# Designing a minibinder against a DUF4468 protein

The target is a DUF4468 domain-containing protein from Bacteroidales.

Target sequence: MKKYLLCAMMCVMTITSLVAQPRTSERKMWKTAKKQTREYVADGWKTDGLKPMSEYIFDTYLKLQDQNNQEIVGTVQGATSAKTLNQAKQWAYTSAIVEYGKQARMMLRGRLTEEFGAGLADSPSMDNFYEAYEALVVKEINGQIKKIFGIYRTKDDGTIDYRAYCLVNEETAAESRIRAYERLKEEYDFIRDNAEVVADFVRKGFEIDSF

Starting binder: MSEREIFRIAFRAAWKYLREHPRRHLSGRTFSALFGPGMARVLASVRELAARGDTSLEDFKRAARETLEEVVAE

Predicted structure:
């Protein structure tokens, strides 16, 4: 009796796992990719690449199922518009690197504000630390941000808007953030006095803790 | 409820929102809006709910999430 119960439970668990995971996820990802493609095309965007836009977006969703992967978007648009596609591409990629540094700074500031309160974490003296940290993260992360695809549109004046959709791996990126932090930790009194707590927050980066 | 606890709820809700919507927020404008003026609106919503009393942690999380969705829709 106990033997048959175990067998039945194993079969149910196996069937439930197969039904719940890959097929449902893929259908939803395709629907979303096609919807986003229609929205981008309606706004005048074209794909910079050999595959259809919906396939690039779908591939991105597949990669983002790994929680270590984070998407970063670099944008060239408006007043900074480029005159050639190659220029737009290069500037958009640089913008993605800069954007990562900004997001890393904002996350560290948020974690420090949560732990120590705004009076300590957001003081004018801490602004210098956050600016230096951001700049060093940009230097350290360079070469680790991998472009997946781009979209572009040519405006009436002949200039080009571009979006570079990139991925960064959190495990490798955490090492880069730590290297940036290690160059700074002795230069700021509050940081030096709390160096281990701050290092833990730098290492945690974009991980979500349970509430 | 302390201001630190109110900030924790708002900050973690915004961050969780970004992780759950990996494609919607990918311009730097969306990220900055959520962690700038959007954060101020979320903090206000959580403070208002905290002032009522007799509310659960899940009520705070729901209020924060609803406010974030409003911010993103704008």
């Amino acid at each position: 009796m106990k033997k048959y119960l175990l067998c039945a439970m194993m079969c149910v668990m196996t069937i439930t796992s197969l039904v719940a995971q890959p097929r449902t996820s893929e259908r939803k990802m395709w629907k979303t990719a096609k919807k986003q493609t229609r929205e981008y095309v309606a706004d005048g965007w074209k794909t910079d690449g050999l595959k259809p836009m919906s396939e690039y977006i779908f591939d991105t969703y597949l990669k983002l199922q790994d929680q270590n992967n984070q998407e970063i978007v670099g944008t060239v648009q408006g007043a900074t518009s480029a005159k050639t596609l190659n220029q737009a591409k290069q500037w958009a990629y640089t913008s993605a690197i800069v954007e990562y540094g900004k997001q890393a700074r904002m996350m560290l500031r948020g974690r420090l504000t949560e732990e120590f309160g705004a009076g300590l974490a957001d003081s004018p003296s801490m602004d210098n630390f956050y600016e230096a940290y951001e700049a060093l993260v940009v230097k350290e992360i360079n070469g680790q941000i991998k472009k997946i695809f781009g979209i572009y549109r040519t405006k009436d004046d002949g200039t080009i808007d571009y979006r570079a959709y990139c991925l960064v791996n959190e495990e490798t990126a955490a090492e880069s953030r730590i290297r940036a932090y290690e160059r700074l930790k002795e230069e700021y009194d509050f940081i030096r006095d709390n160096a281990e707590v701050v290092a833990d927050f730098v290492r945690k980066g974009f991980e979500i803790d349970s509430f | 409820m302390s201001e630190r606890e109110i900030f924790r709820i708002a900050f973690r809700a915004a961050w969780k929102y970004l992780r759950e919507h990996p494609r919607r927020h990918l311009s730097g404008r969306t990220f900055s809006a959520l962690f700038g003026p959007g954060m101020a609106r979320v903090l206000a919503s959580v403070r208002e709910l905290a002032a009522r009393g007799d509310t659960s942690l899940e009520d705070f999380k729901r209020a924060a999430r609803e406010t974030l969705e409003e911010v993103v829709a704008e």

All structures and binding outcomes here are computed predictions, and none comes from an experiment.

## Mutant 1

What happens with serine in place of the binder's loop residue Thr30 and glutamate in place of Ser32, on helix 2? Neither original residue consistently touches the target.

Result: Predicted binding is greatly improved, and this becomes the parent sequence. In a shifted pose, Ser30 grazes target Glu99, while Glu32 forms a salt bridge with target Lys102, rests against Met106 and makes a backbone hydrogen bond to Glu99. These gains may outweigh repulsion between the two glutamates, though neither mutation is tested alone.

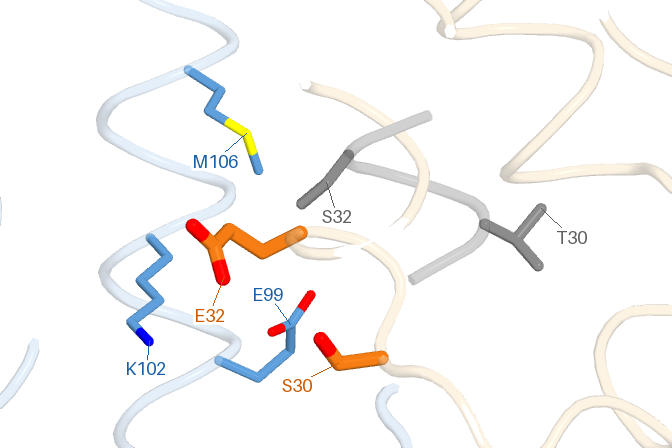
Ser30 and Glu32 near target Glu99, Lys102 and Met106, with old side chains gray, new ones orange and target residues blue. Here and below, any dashes link polar atoms that lie close in one sampled model; the text counts only contacts that most of the models share.

## Mutant 2

How does the binder fare with tyrosine in place of Arg24 and lysine in place of Glu32? Arg24, on helix 1, has no stable contact, while Glu32 pairs with target Lys102.

Result: Predicted binding is sharply reduced, so the parent sequence stays. The binder moves, Tyr24 just brushes target Glu71, and Lys32 holds no lasting contact. A positive charge facing target Lys102 plausibly contributes to the loss.

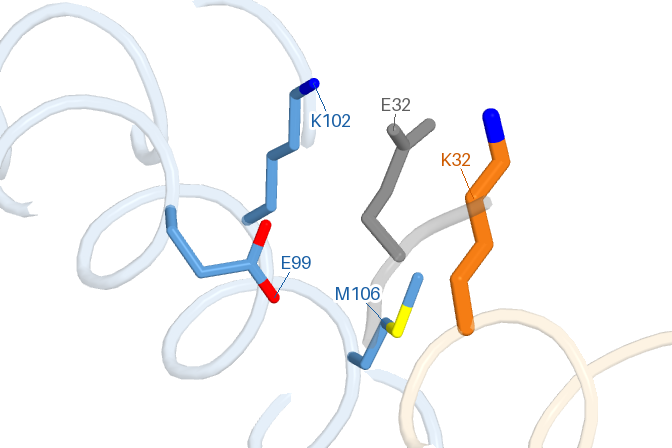
Lysine in place of Glu32, with target Glu99, Lys102 and Met106.

## Mutant 3

What does isoleucine in place of Val72 do? This valine, on binder helix 3, makes no regular contact with the target.

Result: The mutation is dropped, as predicted binding is greatly reduced. Ile72 also lacks a partner, yet the pose changes and binder Trp15 leaves target Gln103 and Met106. The contacts do not explain how one extra carbon causes this.

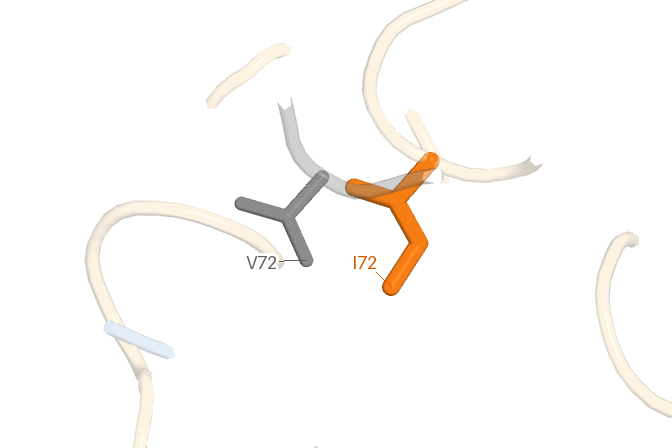
Isoleucine in place of Val72, with no target residue near enough to draw.

## Mutant 4

What follows from serine in place of Phe11? On binder helix 1, the ring lies against target Met107, Gly110 and Glu114.

Result: Predicted binding is severely reduced, with no reliable pose, and Phe11 stays. Having no side chain, target Gly110 leaves a hollow in its helix, which a phenyl ring can probably cover and a small, polar serine cannot.

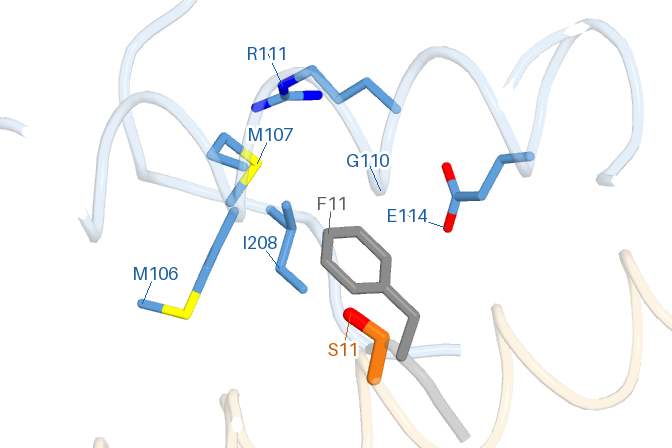
Serine in place of Phe11, overlaid on the earlier pose beside target Met107, Gly110 and Glu114.

## Mutant 5

How does arginine in place of Lys16 compare? This lysine on binder helix 1 touches target Ser210.

Result: Predicted binding is strongly reduced, and the parent sequence stands. Arg16 meets target Phe211, while binder Trp15 loses target Gln103 and Met106, and binder Arg19 loses target Phe206. Since the charge is conserved, arginine's broader tip may be unsettling its neighbours.

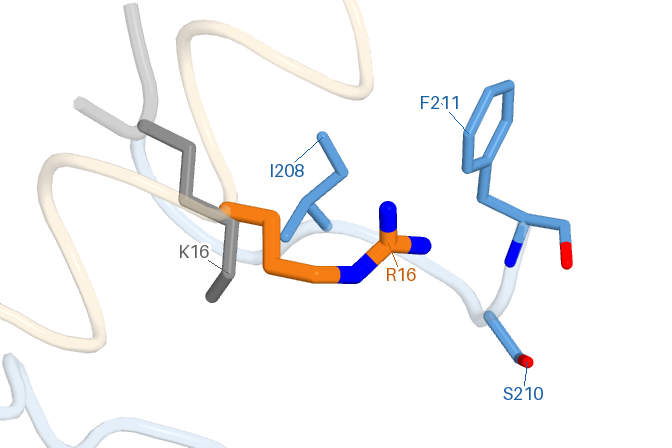
Arginine in place of Lys16, near target Ile208, Ser210 and Phe211.

## Mutant 6

What about tyrosine in place of Ser30 and aspartate in place of Glu32? Binder Ser30 grazes target Glu99, and Glu32 engages target Glu99, Lys102 and Met106.

Result: Predicted binding is reduced, and neither mutation is kept. In an altered pose, Tyr30 finds no partner. Asp32 retains the salt bridge and stays near negatively charged Glu99, but loses the packing and backbone hydrogen bond, suggesting that length matters alongside charge.

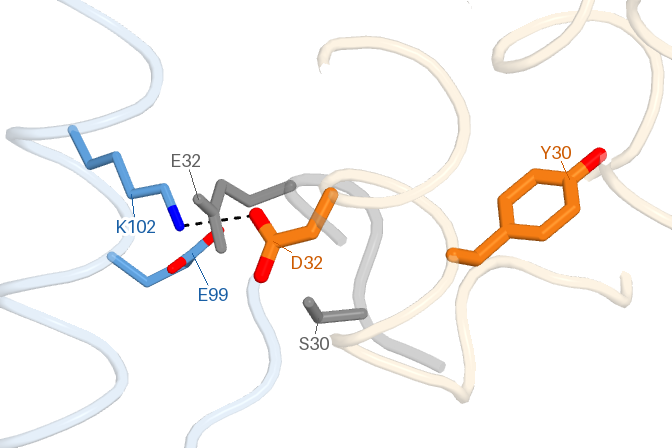
Tyr30 and Asp32 near target Glu99 and Lys102, with the old binder overlaid on the new pose.

## Mutant 7

What comes of phenylalanine in place of Arg4 and tryptophan in place of Phe11? On binder helix 1, Arg4 touches target Glu114 and hydrogen-bonds to the Glu115 backbone, while Phe11 covers target Gly110.

Result: Both are discarded, with predicted binding greatly reduced and the pose uncertain. Removing a positive charge beside two glutamates could hurt, as could fitting a larger ring against the target helix.

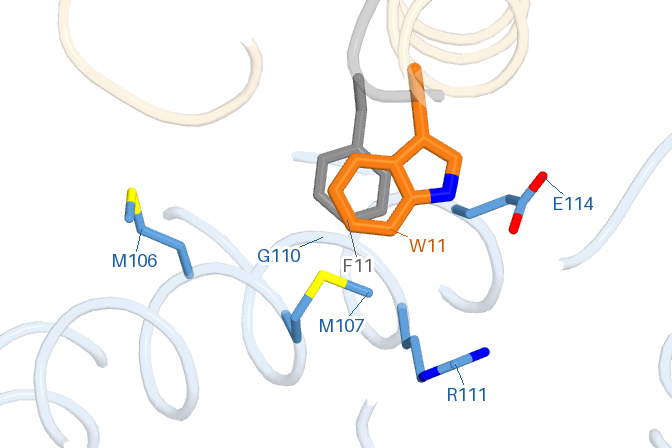
Tryptophan in place of Phe11, with target Met107, Gly110 and Glu114.

## Mutant 8

What is the effect of leucine in place of Arg24? This arginine, late in binder helix 1, has no persistent target partner.

Result: Predicted binding is reduced, so Arg24 remains. Leu24 is equally unengaged, but the binder shifts and its Ile9, Phe11 and Arg12 lose contacts with target Phe211, Glu114 and Ile208, respectively. No local contact accounts for the movement.

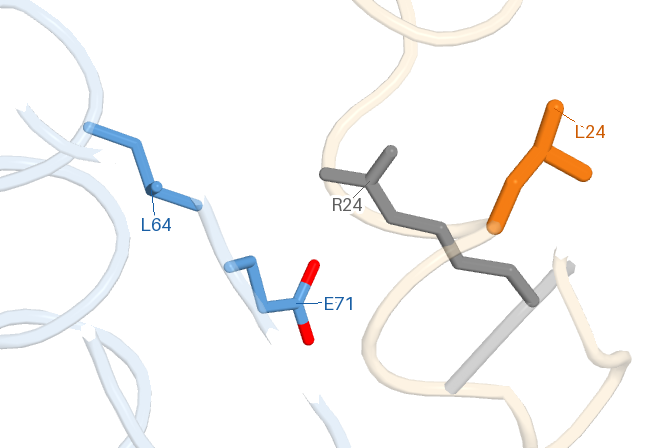
Leucine in place of Arg24, with target Leu64 and Glu71.

## Mutant 9

What changes with leucine in place of Ala13? From binder helix 1, the alanine only just reaches target Phe211.

Result: Predicted binding is improved, and Leu13 joins the parent sequence. It packs against Phe211, probably because the longer hydrophobic side chain covers aromatic surface beyond a methyl group's reach.

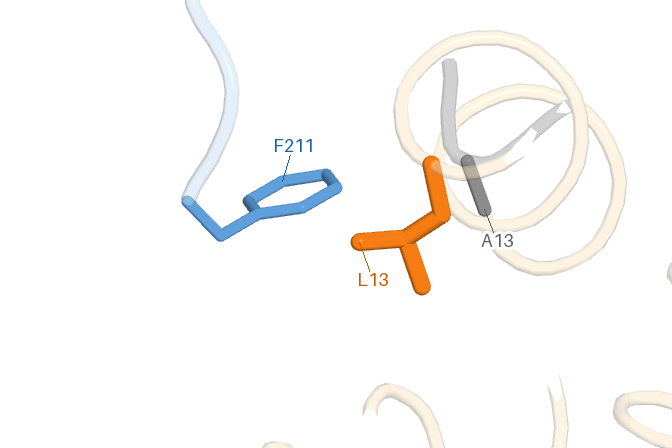
Leucine in place of Ala13, beside target Phe211.

## Mutant 10

How do lysine in place of Phe7 and histidine in place of Arg23 perform? On binder helix 1, Phe7 rests on target Gly110, Thr113 and Glu114, whereas Arg23 currently has no stable contact.

Result: Predicted binding is heavily reduced, no dependable pose emerges, and the pair is set aside. A flexible, charged lysine is probably a poor substitute for the flat ring, although His23 may share responsibility.

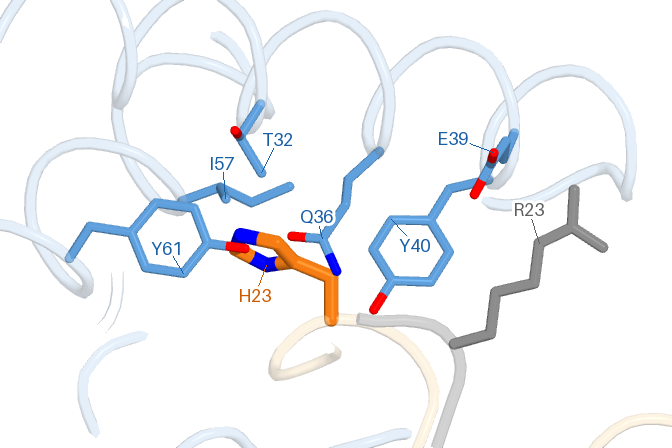
Histidine in place of Arg23, overlaid on the earlier pose near target Gln36, Tyr40 and Tyr61.

## Mutant 11

What happens with leucine in place of Phe7 and glutamine in place of Arg19? Binder Phe7 lies over target Gly110, and Arg19, further along helix 1, forms a salt bridge with target Glu207.

Result: The parent sequence is retained because predicted binding is greatly reduced. The binder cannot be placed with confidence. Leucine may cover too little of the helix, and neutral glutamine cannot form a salt bridge, but these effects are not separated.

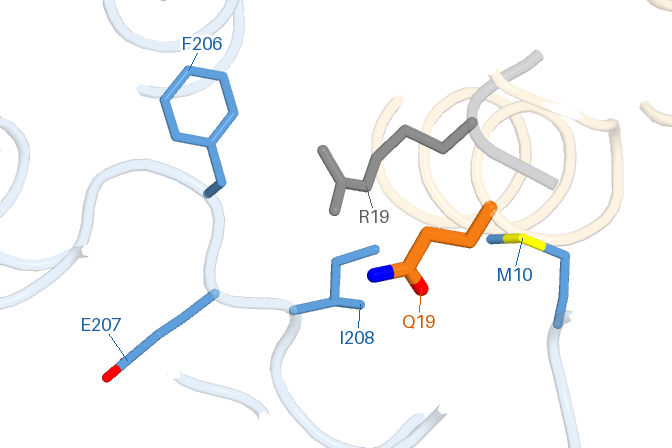
Glutamine in place of Arg19, with target Phe206, Glu207 and Ile208.

## Mutant 12

What do asparagine in place of Arg12 and glutamate in place of Lys61 do? On binder helix 1, Arg12 forms a salt bridge with target Glu114, touches Ile208 and Phe211, and hydrogen-bonds to the Asp209 backbone. Binder Lys61, on helix 3, has no lasting contact here.

Result: Predicted binding is sharply reduced, and both are dropped. In a shifted pose, Asn12 still reaches Asp209 and Phe211 but loses Glu114 and Ile208, while Glu61 stays unengaged. Both mutations make the binder more negative, which may suit this acidic patch poorly.

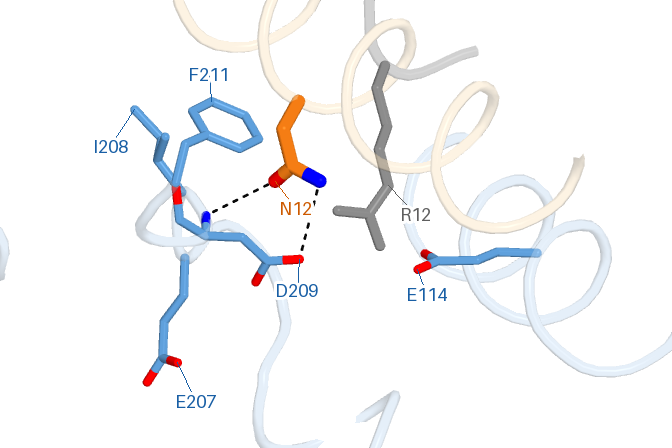
Asparagine in place of Arg12, among target Glu114, Ile208, Asp209 and Phe211.

## Mutant 13

What about leucine in place of Pro22 and threonine in place of Arg23? Near the end of binder helix 1, Pro22 makes a backbone hydrogen bond to target Gln36, and Arg23 has no regular partner.

Result: Predicted binding is improved, and both enter the parent sequence. Leu22 brushes target Glu71, and Thr23 hydrogen-bonds to it. Nearby contacts are exchanged: binder Leu26 gains packing against target Ile57 and Tyr61, while binder His25 loses target Arg163 and Tyr165. Either the new bond or removal of the rigid proline could help this segment settle.

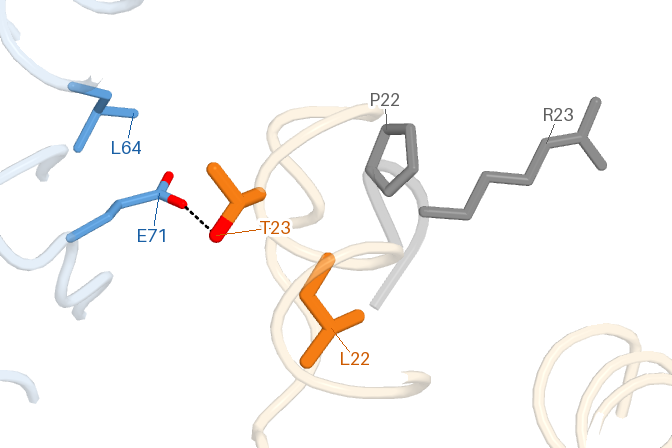
Leu22 and Thr23 near target Leu64 and Glu71, with the old binder overlaid on the new pose.

## Mutant 14

How do tyrosine in place of Lys16 and lysine in place of Arg19 compare? Binder Lys16 now touches target Phe211, while Arg19 hydrogen-bonds to target Gln103 and leans on Phe206.

Result: Predicted binding is essentially unchanged, and the parent sequence stays. Tyr16 contacts target Ile208 and Phe211, and Lys19 keeps the hydrogen bond but loses Phe206. Gains and losses may roughly cancel.

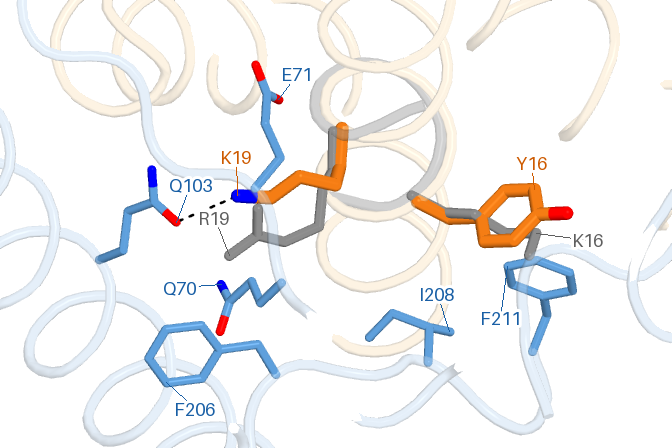
Tyr16 and Lys19 as replacements, with target Gln103, Phe206, Ile208 and Phe211.

## Mutant 15

What follows from tyrosine in place of both Phe11 and Thr23? Binder Phe11 sits against target Met107, Gly110 and Glu114, and Thr23 hydrogen-bonds to target Glu71.

Result: Neither is kept, since predicted binding is greatly reduced. Tyr11 hydrogen-bonds to the Met107 backbone and touches target Gly110 and Ile208, but leaves Glu114. Tyr23 rests on Glu71 and hydrogen-bonds to target Gln103. The added bulk may displace neighbours, as binder Arg24 and His25 lose backbone bonds to target Tyr61 and Tyr40.

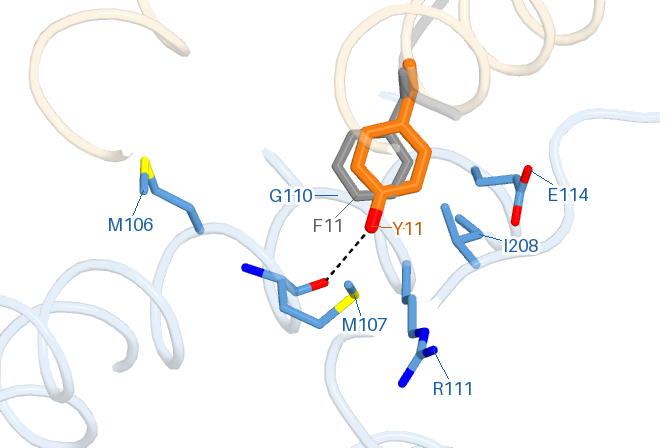
Tyrosine in place of Phe11, with target Met107, Gly110, Glu114 and Ile208.

## Mutant 16

What comes of valine in place of Phe7 and tyrosine in place of Phe11? Both binder rings lie against target Gly110 and Glu114.

Result: Predicted binding is strongly reduced, leaving the parent sequence as it is. Val7 makes no sustained contact, while Tyr11 touches Gly110 and hydrogen-bonds to the backbone of target Met106. Valine seems too short, and tyrosine's hydroxyl may reposition the ring, though neither mutation is isolated.

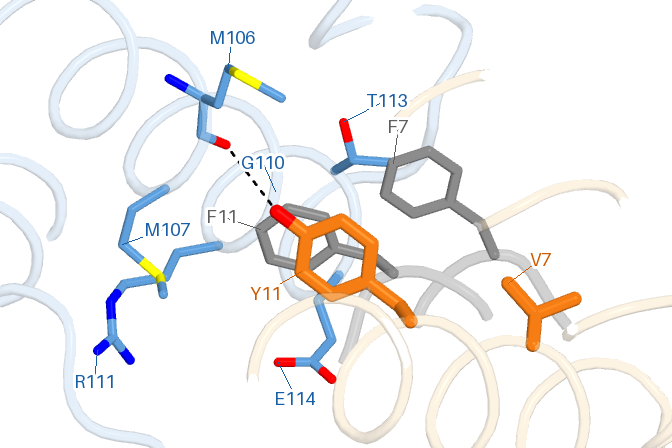
Val7 and Tyr11 replacing the phenylalanines, near target Met106, Gly110, Thr113 and Glu114.

## Mutant 17

How does the binder fare with arginine in place of Ser30 and aspartate in place of Phe31? Ser30 now hydrogen-bonds to target Glu99. Phe31, on helix 2, does so through its backbone and packs against target Gln103 and Met106.

Result: Predicted binding is severely reduced, and both are discarded. The binder shifts, and neither new residue holds a contact. Aspartate removes hydrophobic surface and may repel Glu99, while arginine may be too long to copy serine's bond.

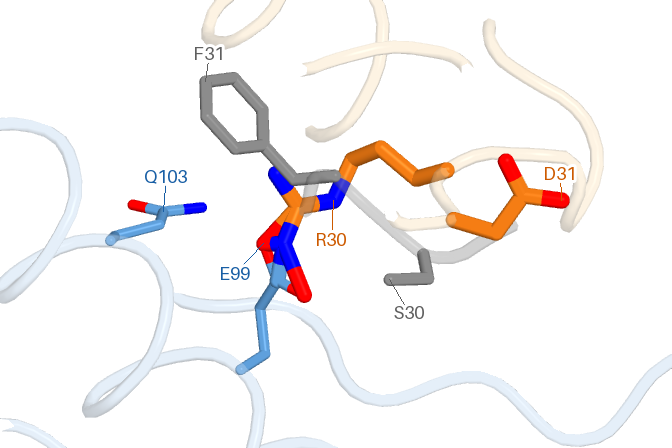
Arg30 and Asp31 with target Glu99 and Gln103, the old binder overlaid on the new pose.

## Mutant 18

What does isoleucine in place of Leu57 do? This leucine on binder helix 3 touches target Phe211.

Result: Predicted binding is about the same, so Leu57 remains. Ile57 also contacts Phe211, and binder Lys61 gains a hydrogen bond to that residue's backbone. Either hydrophobic shape appears to fit.

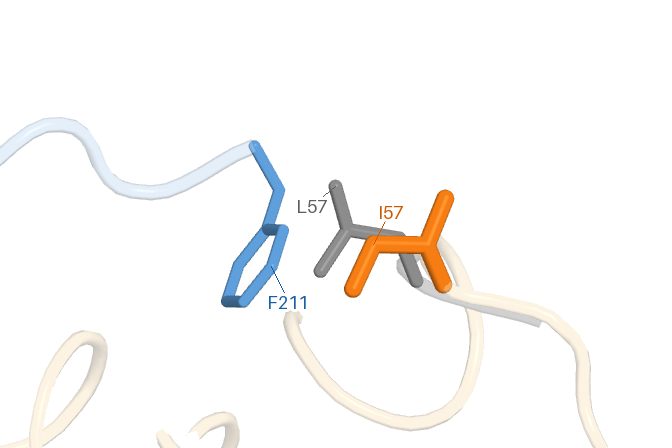
Isoleucine in place of Leu57, beside target Phe211.

## The final design

The best design is mutant 13, with predicted binding greatly improved over the start and a confidently modelled interface. It carries the new residues Leu13, Leu22, Thr23, Ser30 and Glu32.

Final binder: MSEREIFRIAFRLAWKYLREHLTRHLSGRSFEALFGPGMARVLASVRELAARGDTSLEDFKRAARETLEEVVAE

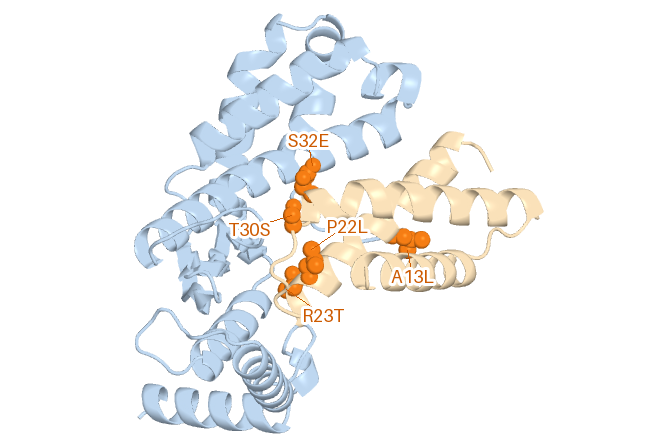
The final complex, with the target pale blue, the binder pale orange and side chains that differ from the start as orange spheres.

## What this target wants from a binder

The predictions favor aromatic side chains along the target helix from Gln103 to Glu114. Binder Phe7 and Phe11 cover target Gly110, while binder Trp15, Phe31 and Phe35 gather around target Met106. Every mutant that replaces Phe7, Phe11 or Phe31 fares much worse, even with another aromatic at position 11, although only serine in place of Phe11 is tested alone.

Around this core, the predictions favor complementary charges with enough reach: binder Arg4 and Arg12 near target Glu114, and binder Glu32 near target Lys102. Small hydroxyl side chains at binder positions 23 and 30 supply hydrogen bonds to target Glu71 and Glu99. Target Phe211 suits hydrophobic neighbours, with leucine preferred over alanine at binder position 13 and either leucine or isoleucine at 57.

The predictions argue against stripping the aromatic core, shortening or reversing the charged side chains at binder positions 12 and 32, or trading packing for extra hydrogen bonds. Even conservative mutations need checking, since both arginine in place of Lys16 and isoleucine in place of Val72 greatly reduce predicted binding.